Designing a minibinder against a DUF4286 protein

The target, a DUF4286 domain-containing protein from Bacteroidia, presents the edge and face of a beta sheet. The edge offers backbone groups that can hydrogen-bond to a partner strand, while the face mixes hydrophobic side chains with polar ones. Covering such a surface poses a chemical problem: burying nonpolar atoms is generally favorable, but a polar group that loses its water needs a well-placed substitute.

Target sequence: MISTVLIFNTSFYIDHADVEAWGRWTAERLLPEVEKAVGAVKVELFEVVSAESEESRVFSVQWRCDEEQLARVDDVLAELLEECITVIGVSATHFSSIMRRI

Starting binder: MRYEIELTAFIPVRIEVDADELERLLRRLFRREAESLRVRQEPNGVLVITMRYRAPDPRDDDEVFELGHRLFERIARDVRAFVAELARRRGLN

Computed backbone of the complex, before any changes:
Amino acid sequence: MISTVLIFNTSFYIDHADVEAWGRWTAERLLPEVEKAVGAVKVELFEVVSAESEESRVFSVQWRCDEEQLARVDDVLAELLEECITVIGVSATHFSSIMRRI
Amino acid sequence: MRYEIELTAFIPVRIEVDADELERLLRRLFRREAESLRVRQEPNGVLVITMRYRAPDPRDDDEVFELGHRLFERIARDVRAFVAELARRRGLN
């Protein structure tokens, strides 16, 4: 069976004042730790300019992976998101989405 | 091209809410978009809303992501309005 490629997106709504800290956390913790957990997967980082508001800027991190890799990403991400909020103090409203073509 | 999407929103709130009541409200507000919608509140206070929906005939992946952001922003807005009203009724500002 050929595994279906999934898109796993996490979008972060970050207060303007927190963008630098979020960027450092993303570069130094999020991306490297996911790579350690799942190996080399295609990851893309975007700023969602159309969603920017007076309160926040919006960033989307997207991994393209199969279901097995997704399970590992999901586990690591849950711990890293808690770290983002509790350790670096970025209280970010966010959402995650799993997208499957049909 | 057609996508099936499961979106999970994580919205921190400072008060305990009746998740069943919020779920019923959100199911009404998103009747046309959501194939399913569930609400729970984690012990740490975070509201977790899971919604499944489809994006029929998008032009490209960007259009699918834009829809997701718009739906999330609606969810967050409606949740925050619900929480704000509840806080006012409890005398919490």
């Amino acid at each position: 069976m050929i595994s279906t490629v999934l898109i796993f997106n996490t979008s972060f709504y970050i207060d303007h004042a927190d963008v630098e800290a979020w960027g450092r956390w993303t570069a130094e913790r999020l991306l490297p730790e996911v790579e350690k957990a799942v190996g080399a997967v295609k990851v893309e980082l975007f700023e969602v300019v159309s969603a920017e508001s007076e309160e926040s800027r919006v960033f989307s991190v997207q991994w393209r992976c199969d279901e097995e890799q997704l399970a590992r990403v999901d586990d690591v991400l849950a711990e890293l998101l808690e770290e983002c909020i509790t350790v670096i103090g970025v209280s970010a409203t966010h959402f995650s989405s799993i997208m499957r073509r049909i | 091209m057609r996508y099936e999407i499961e979106l999970t929103a994580f919205i921190p709130v400072r008060i305990e809410v009746d998740a069943d009541e919020l779920e019923r409200l959100l199911r009404r507000l998103f009747r046309r978009e959501a194939e399913s919608l569930r609400v729970r509140q984690e012990p740490n206070g975070v509201l977790v809303i899971t919604m499944r929906y489809r994006a029929p005939d998008p032009r490209d992946d960007d259009e699918v992501f834009e829809l997701g952001h718009r739906l999330f922003e609606r969810i967050a807005r409606d949740v925050r309005a619900f929480v704000a009203e509840l806080a006012r009724r409890r005398g919490l500002n």

All structures and binding effects here come from computer modelling, and none is measured.

In the starting model, the binder's first strand pairs with the target's edge, as binder R2, E4, E6, T8 and the loop residue F10 make backbone hydrogen bonds to target I102, R100, I98, S96 and H94, respectively. The binder's second helix lies across the sheet, presenting F65, H69, F72, E73 and R80. Each step mutates the binder and is compared with the baseline, the best design so far. Only mutations that bring a predicted gain are carried forward.

1. F72->H gives a large predicted loss. In the baseline, this phenylalanine projects from the second helix onto target Y13, T93, H94 and F95, a largely aromatic patch. With histidine, the binder cannot be placed reliably. The smaller, more polar ring probably suits the patch poorly in this arrangement of the complex.

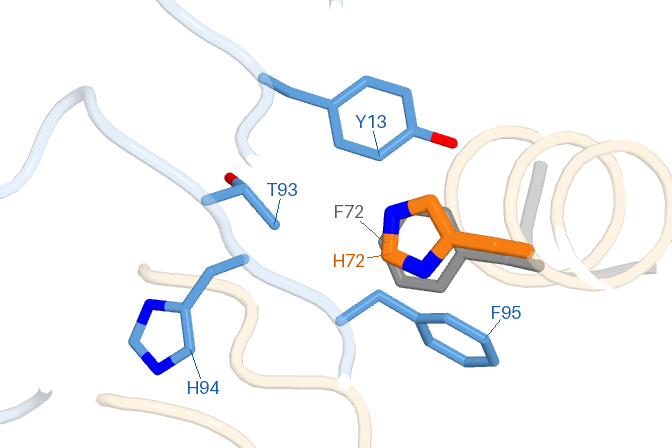
F72->H beside target Y13, T93, H94 and F95, with the old side chain in gray, the new one in orange and target residues in blue. Dashes in these pictures mark polar contacts in a single prediction; the text goes by what most predictions agree on, which may be fewer bonds.

2. F72->H + E73->M is computed to be strongly unfavorable. Binder E73 lies against target Y13 and hydrogen-bonds to it, a bond that methionine is poorly equipped to keep. Again no dependable complex emerges, so methionine does not rescue the histidine in this background.

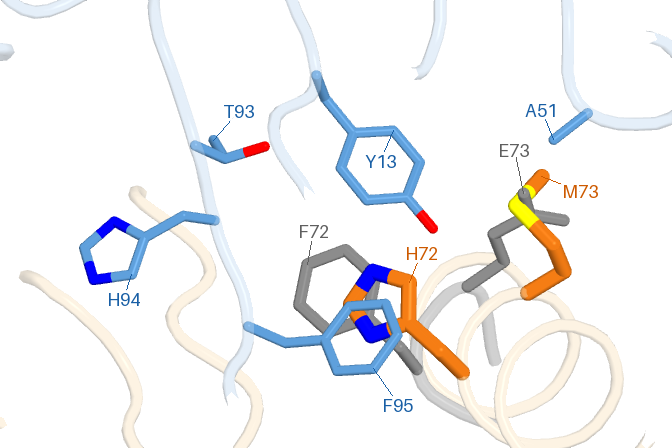
F72->H + E73->M with target Y13, A51, T93, H94 and F95.

3. L7->M + A9->P brings a predicted gain. Both positions lie on the binder's pairing strand. Methionine keeps the leucine's contact with target F95, and proline rests against that same ring, which alanine only grazed. Fuller coverage of F95 is a plausible cause, although the two mutations cannot be credited separately. Both enter the baseline.

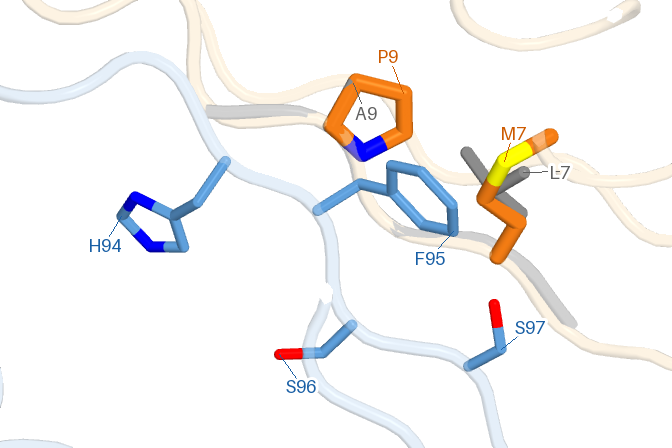
L7->M + A9->P alongside target H94, F95, S96 and S97.

4. F72->N produces a predicted loss. The asparagine still touches target F95 and makes a hydrogen bond to target Y13, but gives up the phenyl ring's packing against Y13 and T93. The new bond apparently does not repay the lost surface.

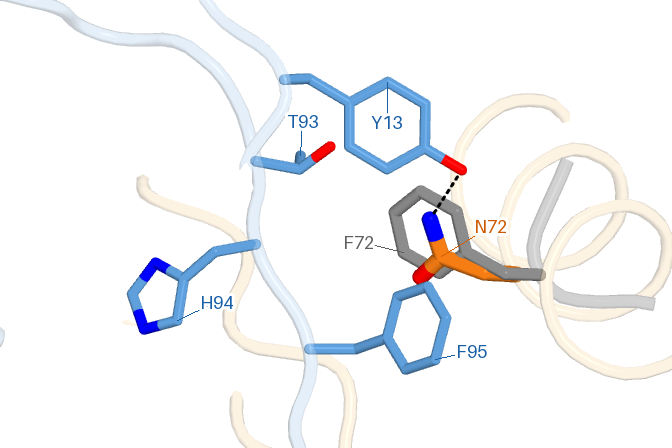
F72->N facing target Y13, T93, H94 and F95.

5. F10->H + F65->Y is computed to be unfavorable. In the binder's loop, histidine keeps the backbone pairing with target H94 and adds a hydrogen bond to that residue. On the helix, tyrosine retains the contacts with target I7, N9, Q62 and M99 and also bonds to Q62. These contacts do not explain the loss, and they show why added hydrogen bonds are no guarantee of improvement.

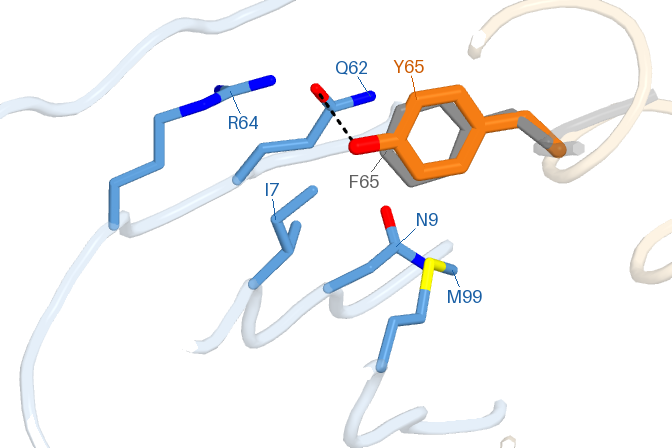
F65->Y among target I7, N9, Q62, R64 and M99.

6. With G68->S + F72->L, the predicted loss is large. Binder G68 only skims target F95 in the baseline, while F72 covers target Y13, T93 and F95. The variant has no trustworthy placement. Leucine may fail to replace a flat ring, or serine may crowd the space between helix and sheet.

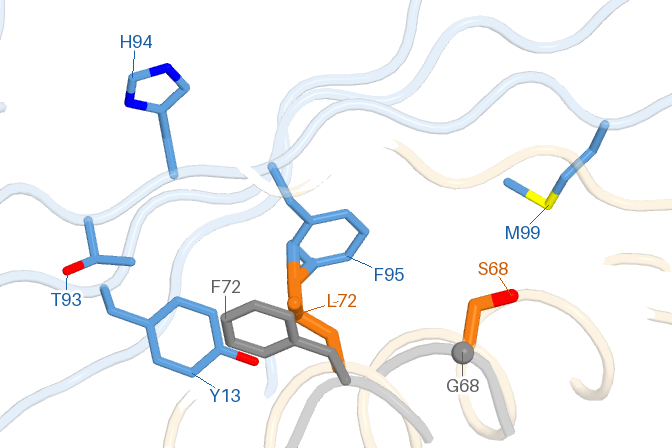
G68->S + F72->L near target Y13, T93, H94, F95 and M99.

7. F65->E + H69->I leads to a predicted loss. Glutamate trades the ring's packing against target I7, N9, Q62 and M99 for hydrogen bonds to N9 and S11. One helical turn along, isoleucine still meets target F95 but loses the histidine's bond to S11 and contact with Y13. Either the reduced packing or a charge brought into the interface could be responsible.

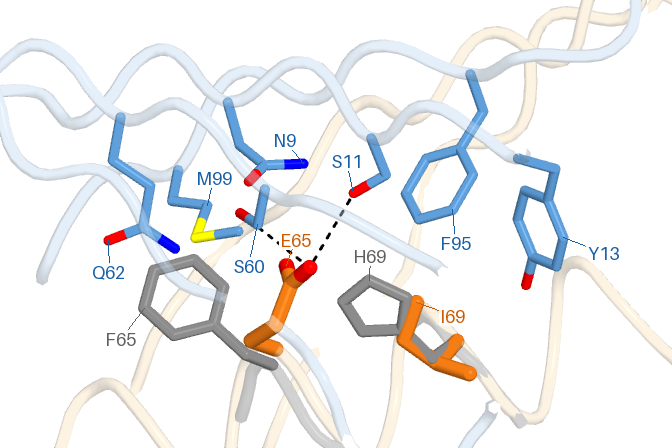
F65->E + H69->I with target N9, S11, Y13, Q62, F95 and M99.

8. F10->D is computed to be favorable and joins the baseline. Aspartate preserves the backbone pairing with target H94 and adds hydrogen bonds to its backbone and side chain, which may secure the end of the paired strand. The helix contacts also change: binder H69 bonds to target Q62, and binder R80 reaches target F95. Binder F72 now sits against target S11, F95 and S97, a more polar neighborhood than before.

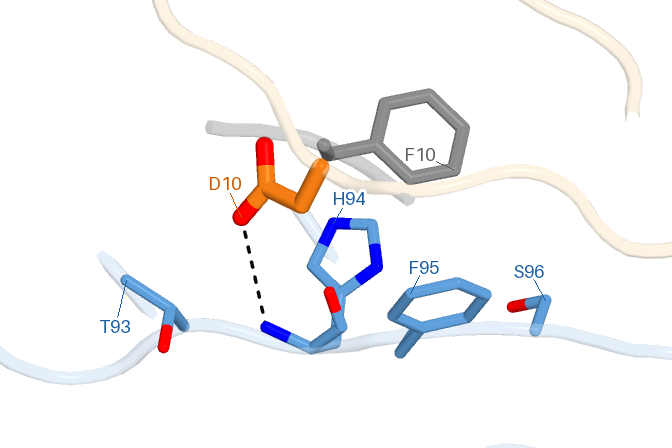
F10->D next to target T93, H94, F95 and S96.

9. E4->S + E73->Y causes a large predicted loss. In the baseline, binder E4 pairs with the backbone of target R100 and leans on target I102, while binder E73 touches target V48. The variant's position is too uncertain to interpret. Serine may offer I102 too little surface, or tyrosine may be too bulky for its site.

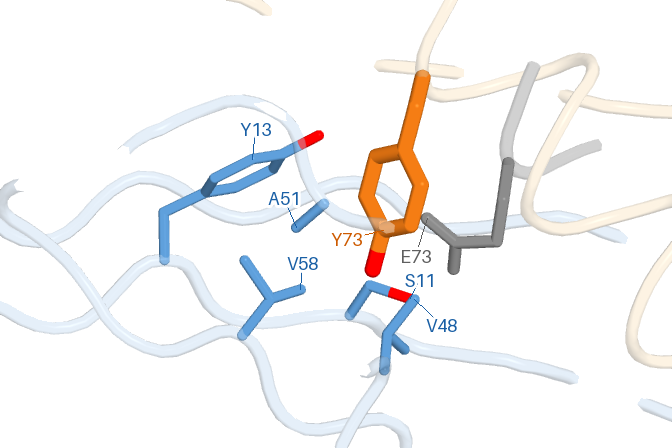
E73->Y with target S11, Y13, V48, A51 and V58.

10. Y53->F + F72->H leaves predicted binding about the same, so neither mutation is kept. Binder F53, on the third strand, makes firmer contact with target M99. Histidine fits against target N9, F95, S96 and S97, hydrogen-bonding to S11, S97 and the F95 backbone. Meanwhile binder D10 loses a bond to target H94, and binder H69 its bond to target Q62, so the changes may cancel. Histidine seems better accommodated than in step 1, now that serine hydroxyls are within reach.

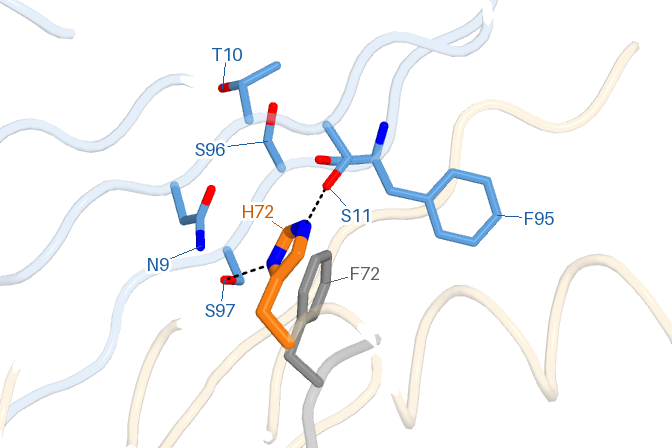
F72->H among target N9, S11, F95, S96 and S97.

11. R2->N + F72->Y is computed to be highly unfavorable. On the pairing strand, asparagine keeps the arginine's backbone bond and packing with target I102. Tyrosine retains the phenylalanine's neighbors and adds hydrogen bonds to target N9, S11 and the F95 backbone. Elsewhere, binder H69 switches from target Q62 to S60, and binder R80 leaves target F95. These changes do not readily account for so large a loss.

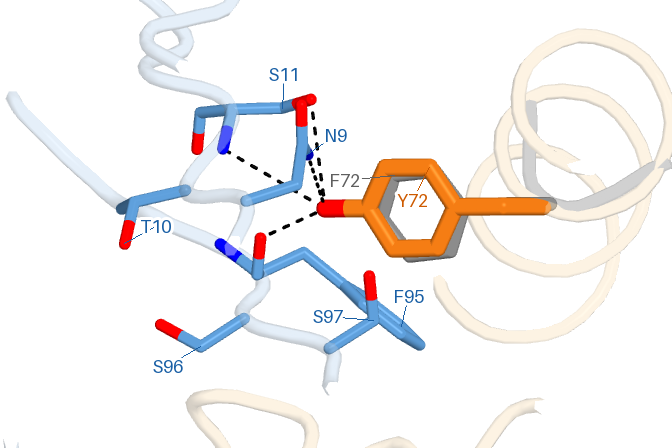
F72->Y among target N9, S11, F95, S96 and S97.

12. A large predicted loss follows E4->M + F72->V. No reliable complex is obtained, leaving only the old contacts as a guide. Valine is short, branched and a poor helix former, and it probably cannot span target S11, F95 and S97 as the ring does. Replacing binder E4 beside target I102 may also contribute.

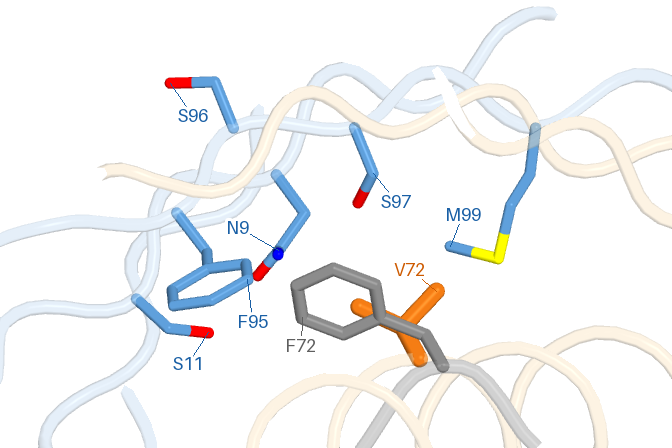
F72->V with target N9, S11, F95, S97 and M99.

13. F72->A + V79->P also gives a large predicted loss. Both original helix residues touch target F95, and the variant cannot be positioned with confidence. Alanine removes the ring, while proline lacks the amide hydrogen needed within a helix. Either could undermine this part of the interface.

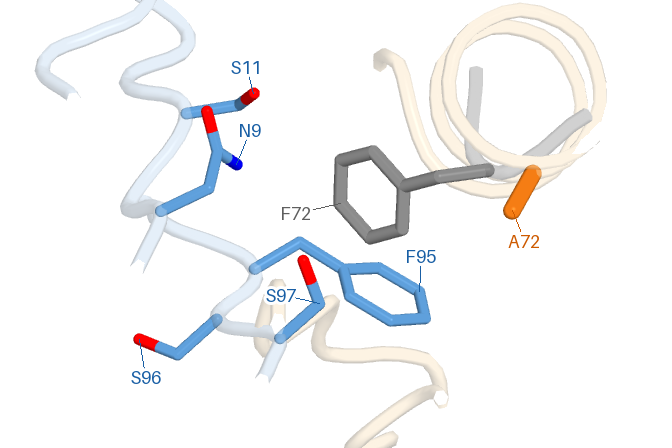
F72->A, with the variant laid onto the earlier design's pose, near target N9, S11, F95, S96 and S97.

14. F65->I + A76->V is computed to be very unfavorable. The binder shifts on the target. Isoleucine meets target N9, Q62 and M99, where phenylalanine covered V5, I7 and M99, and valine loses the alanine's contact with target F95. Despite some new helix contacts, binder P9 leaves F95 and binder D10 loses its backbone pairing with target H94. Branched side chains on the helix may thus displace the binder enough to loosen its strand.

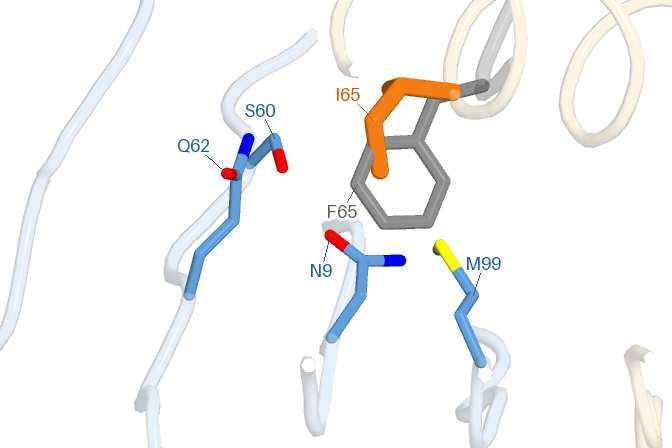
F65->I, with the old binder laid onto the new pose, beside target N9, S60, Q62 and M99.

15. For Y3->L + D10->L, the result is a large predicted loss. Binder Y3 normally rests on target R101 at one end of the pairing strand, and binder D10 bonds to target H94 at the other. The variant finds no convincing placement. Leucine cannot supply side-chain hydrogen bonds, and the pair may weaken both ends at once.

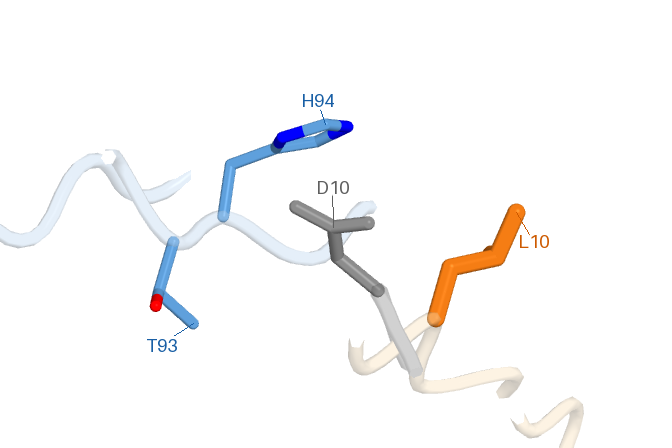
D10->L beside target T93 and H94.

16. F72->H + E73->M yields a predicted gain and becomes the baseline. Histidine nestles against target N9, S11, F95 and S96 and hydrogen-bonds to S11 and S97, while methionine keeps the glutamate's contact with target V48. Binder H69 exchanges its bond to target Q62 for one to S60 and also touches V48. The same pair is strongly unfavorable in step 2, before the binder carries M7, P9 and D10. Those mutations appear to seat the helix where a polar ring can find partners. Methionine is never tested alone, so the credit belongs to the pair.

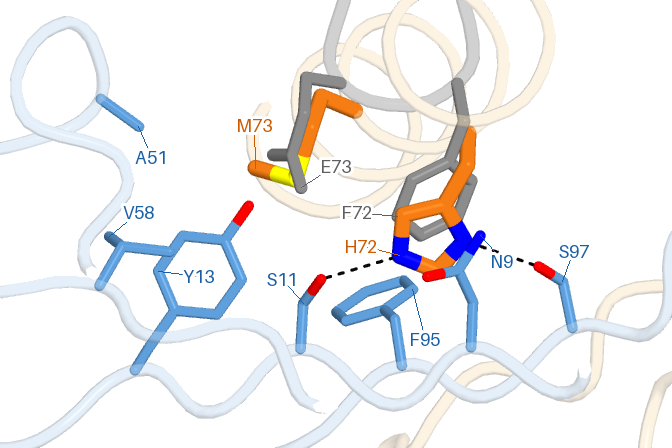
F72->H + E73->M with target N9, S11, Y13, A51, V58, F95 and S97.

17. V46->D + E66->A makes essentially no difference to predicted binding and is not retained. Binder position 46 lies on the third strand and position 66 on the second helix. Neither has a persistent target contact before or after, which is consistent with their tolerating a change of charge.

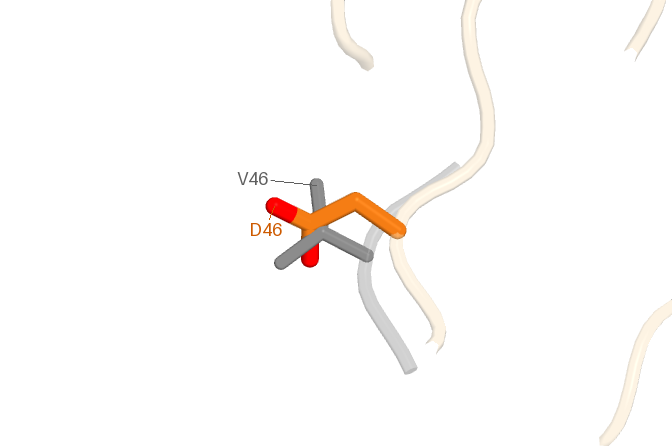
V46->D, with no target residue close enough to be drawn.

18. E6->D is computed to be about neutral, and the baseline stands. The backbone bond to target I98 survives, and the shorter side chain forms a salt bridge with target R100. Such a charge pair may add little because water solvates the separate charges well.

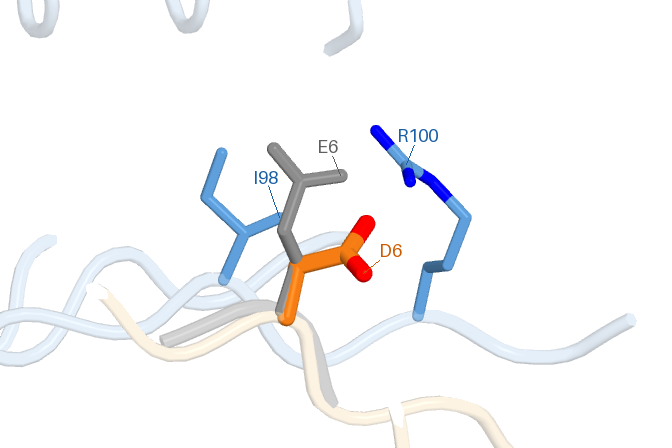
E6->D beside target I98 and R100.

19. E6->D + P58->A results in a large predicted loss. Aspartate keeps the backbone bond to target I98, this time without the salt bridge, and binder F65 loses contact with target R64. Since E6->D alone is neutral, the loss points to P58->A or to the combination. Binder position 58 lies in a loop with no lasting target contact, so any effect is probably indirect, perhaps through loss of the proline's rigidity.

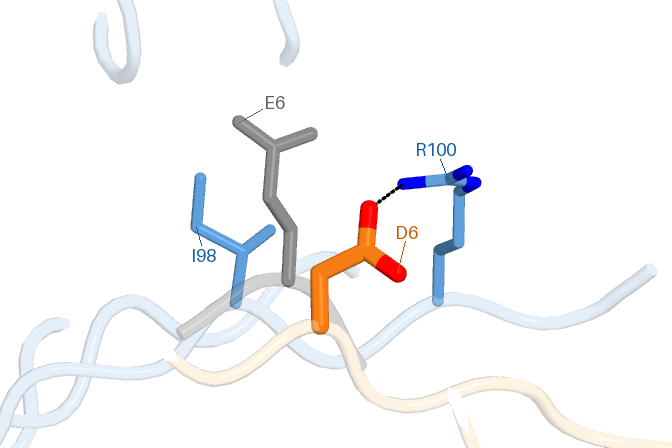
E6->D with target I98 and R100.

The best design is the one from step 16, carrying L7->M + A9->P + F10->D + F72->H + E73->M. It shows a large predicted gain over the start, and its interface is modelled with confidence.

Final binder: MRYEIEMTPDIPVRIEVDADELERLLRRLFRREAESLRVRQEPNGVLVITMRYRAPDPRDDDEVFELGHRLHMRIARDVRAFVAELARRRGLN

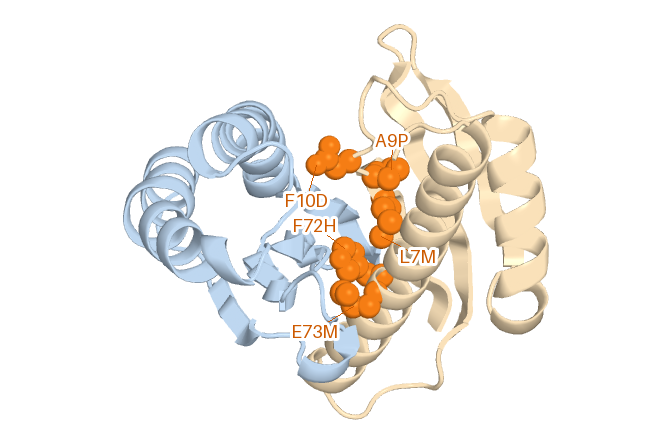
The whole final complex, with the target in pale blue, the binder in pale orange and side chains that differ from the start as orange spheres.

The predictions favor a binder that extends the target's sheet and covers its face with a helix. Binder positions 2, 4, 6, 8 and 10 supply backbone pairing along target H94 to I102, and at position 10 aspartate, with its extra bonds to H94, is preferred to phenylalanine. Target F95 is the center of the packing, surrounded by binder M7, P9, H72, A76, V79 and R80. Nonpolar binder I5 and V64 cover target M99.

On the helix, the favored design keeps phenylalanine at 65, histidine at 69 and small residues at 68 and 76, although these positions are changed only in pairs. Position 72 does best with a ring matched to its surroundings: phenylalanine in the starting background, or histidine bonding to target S11 and S97 when M7, P9, D10 and M73 accompany it. Every variant with a nonaromatic residue or tyrosine there is a predicted loss. The predictions also counsel caution about placing proline in the helix, removing it from binder position 58, or giving up packing for a hydrogen bond.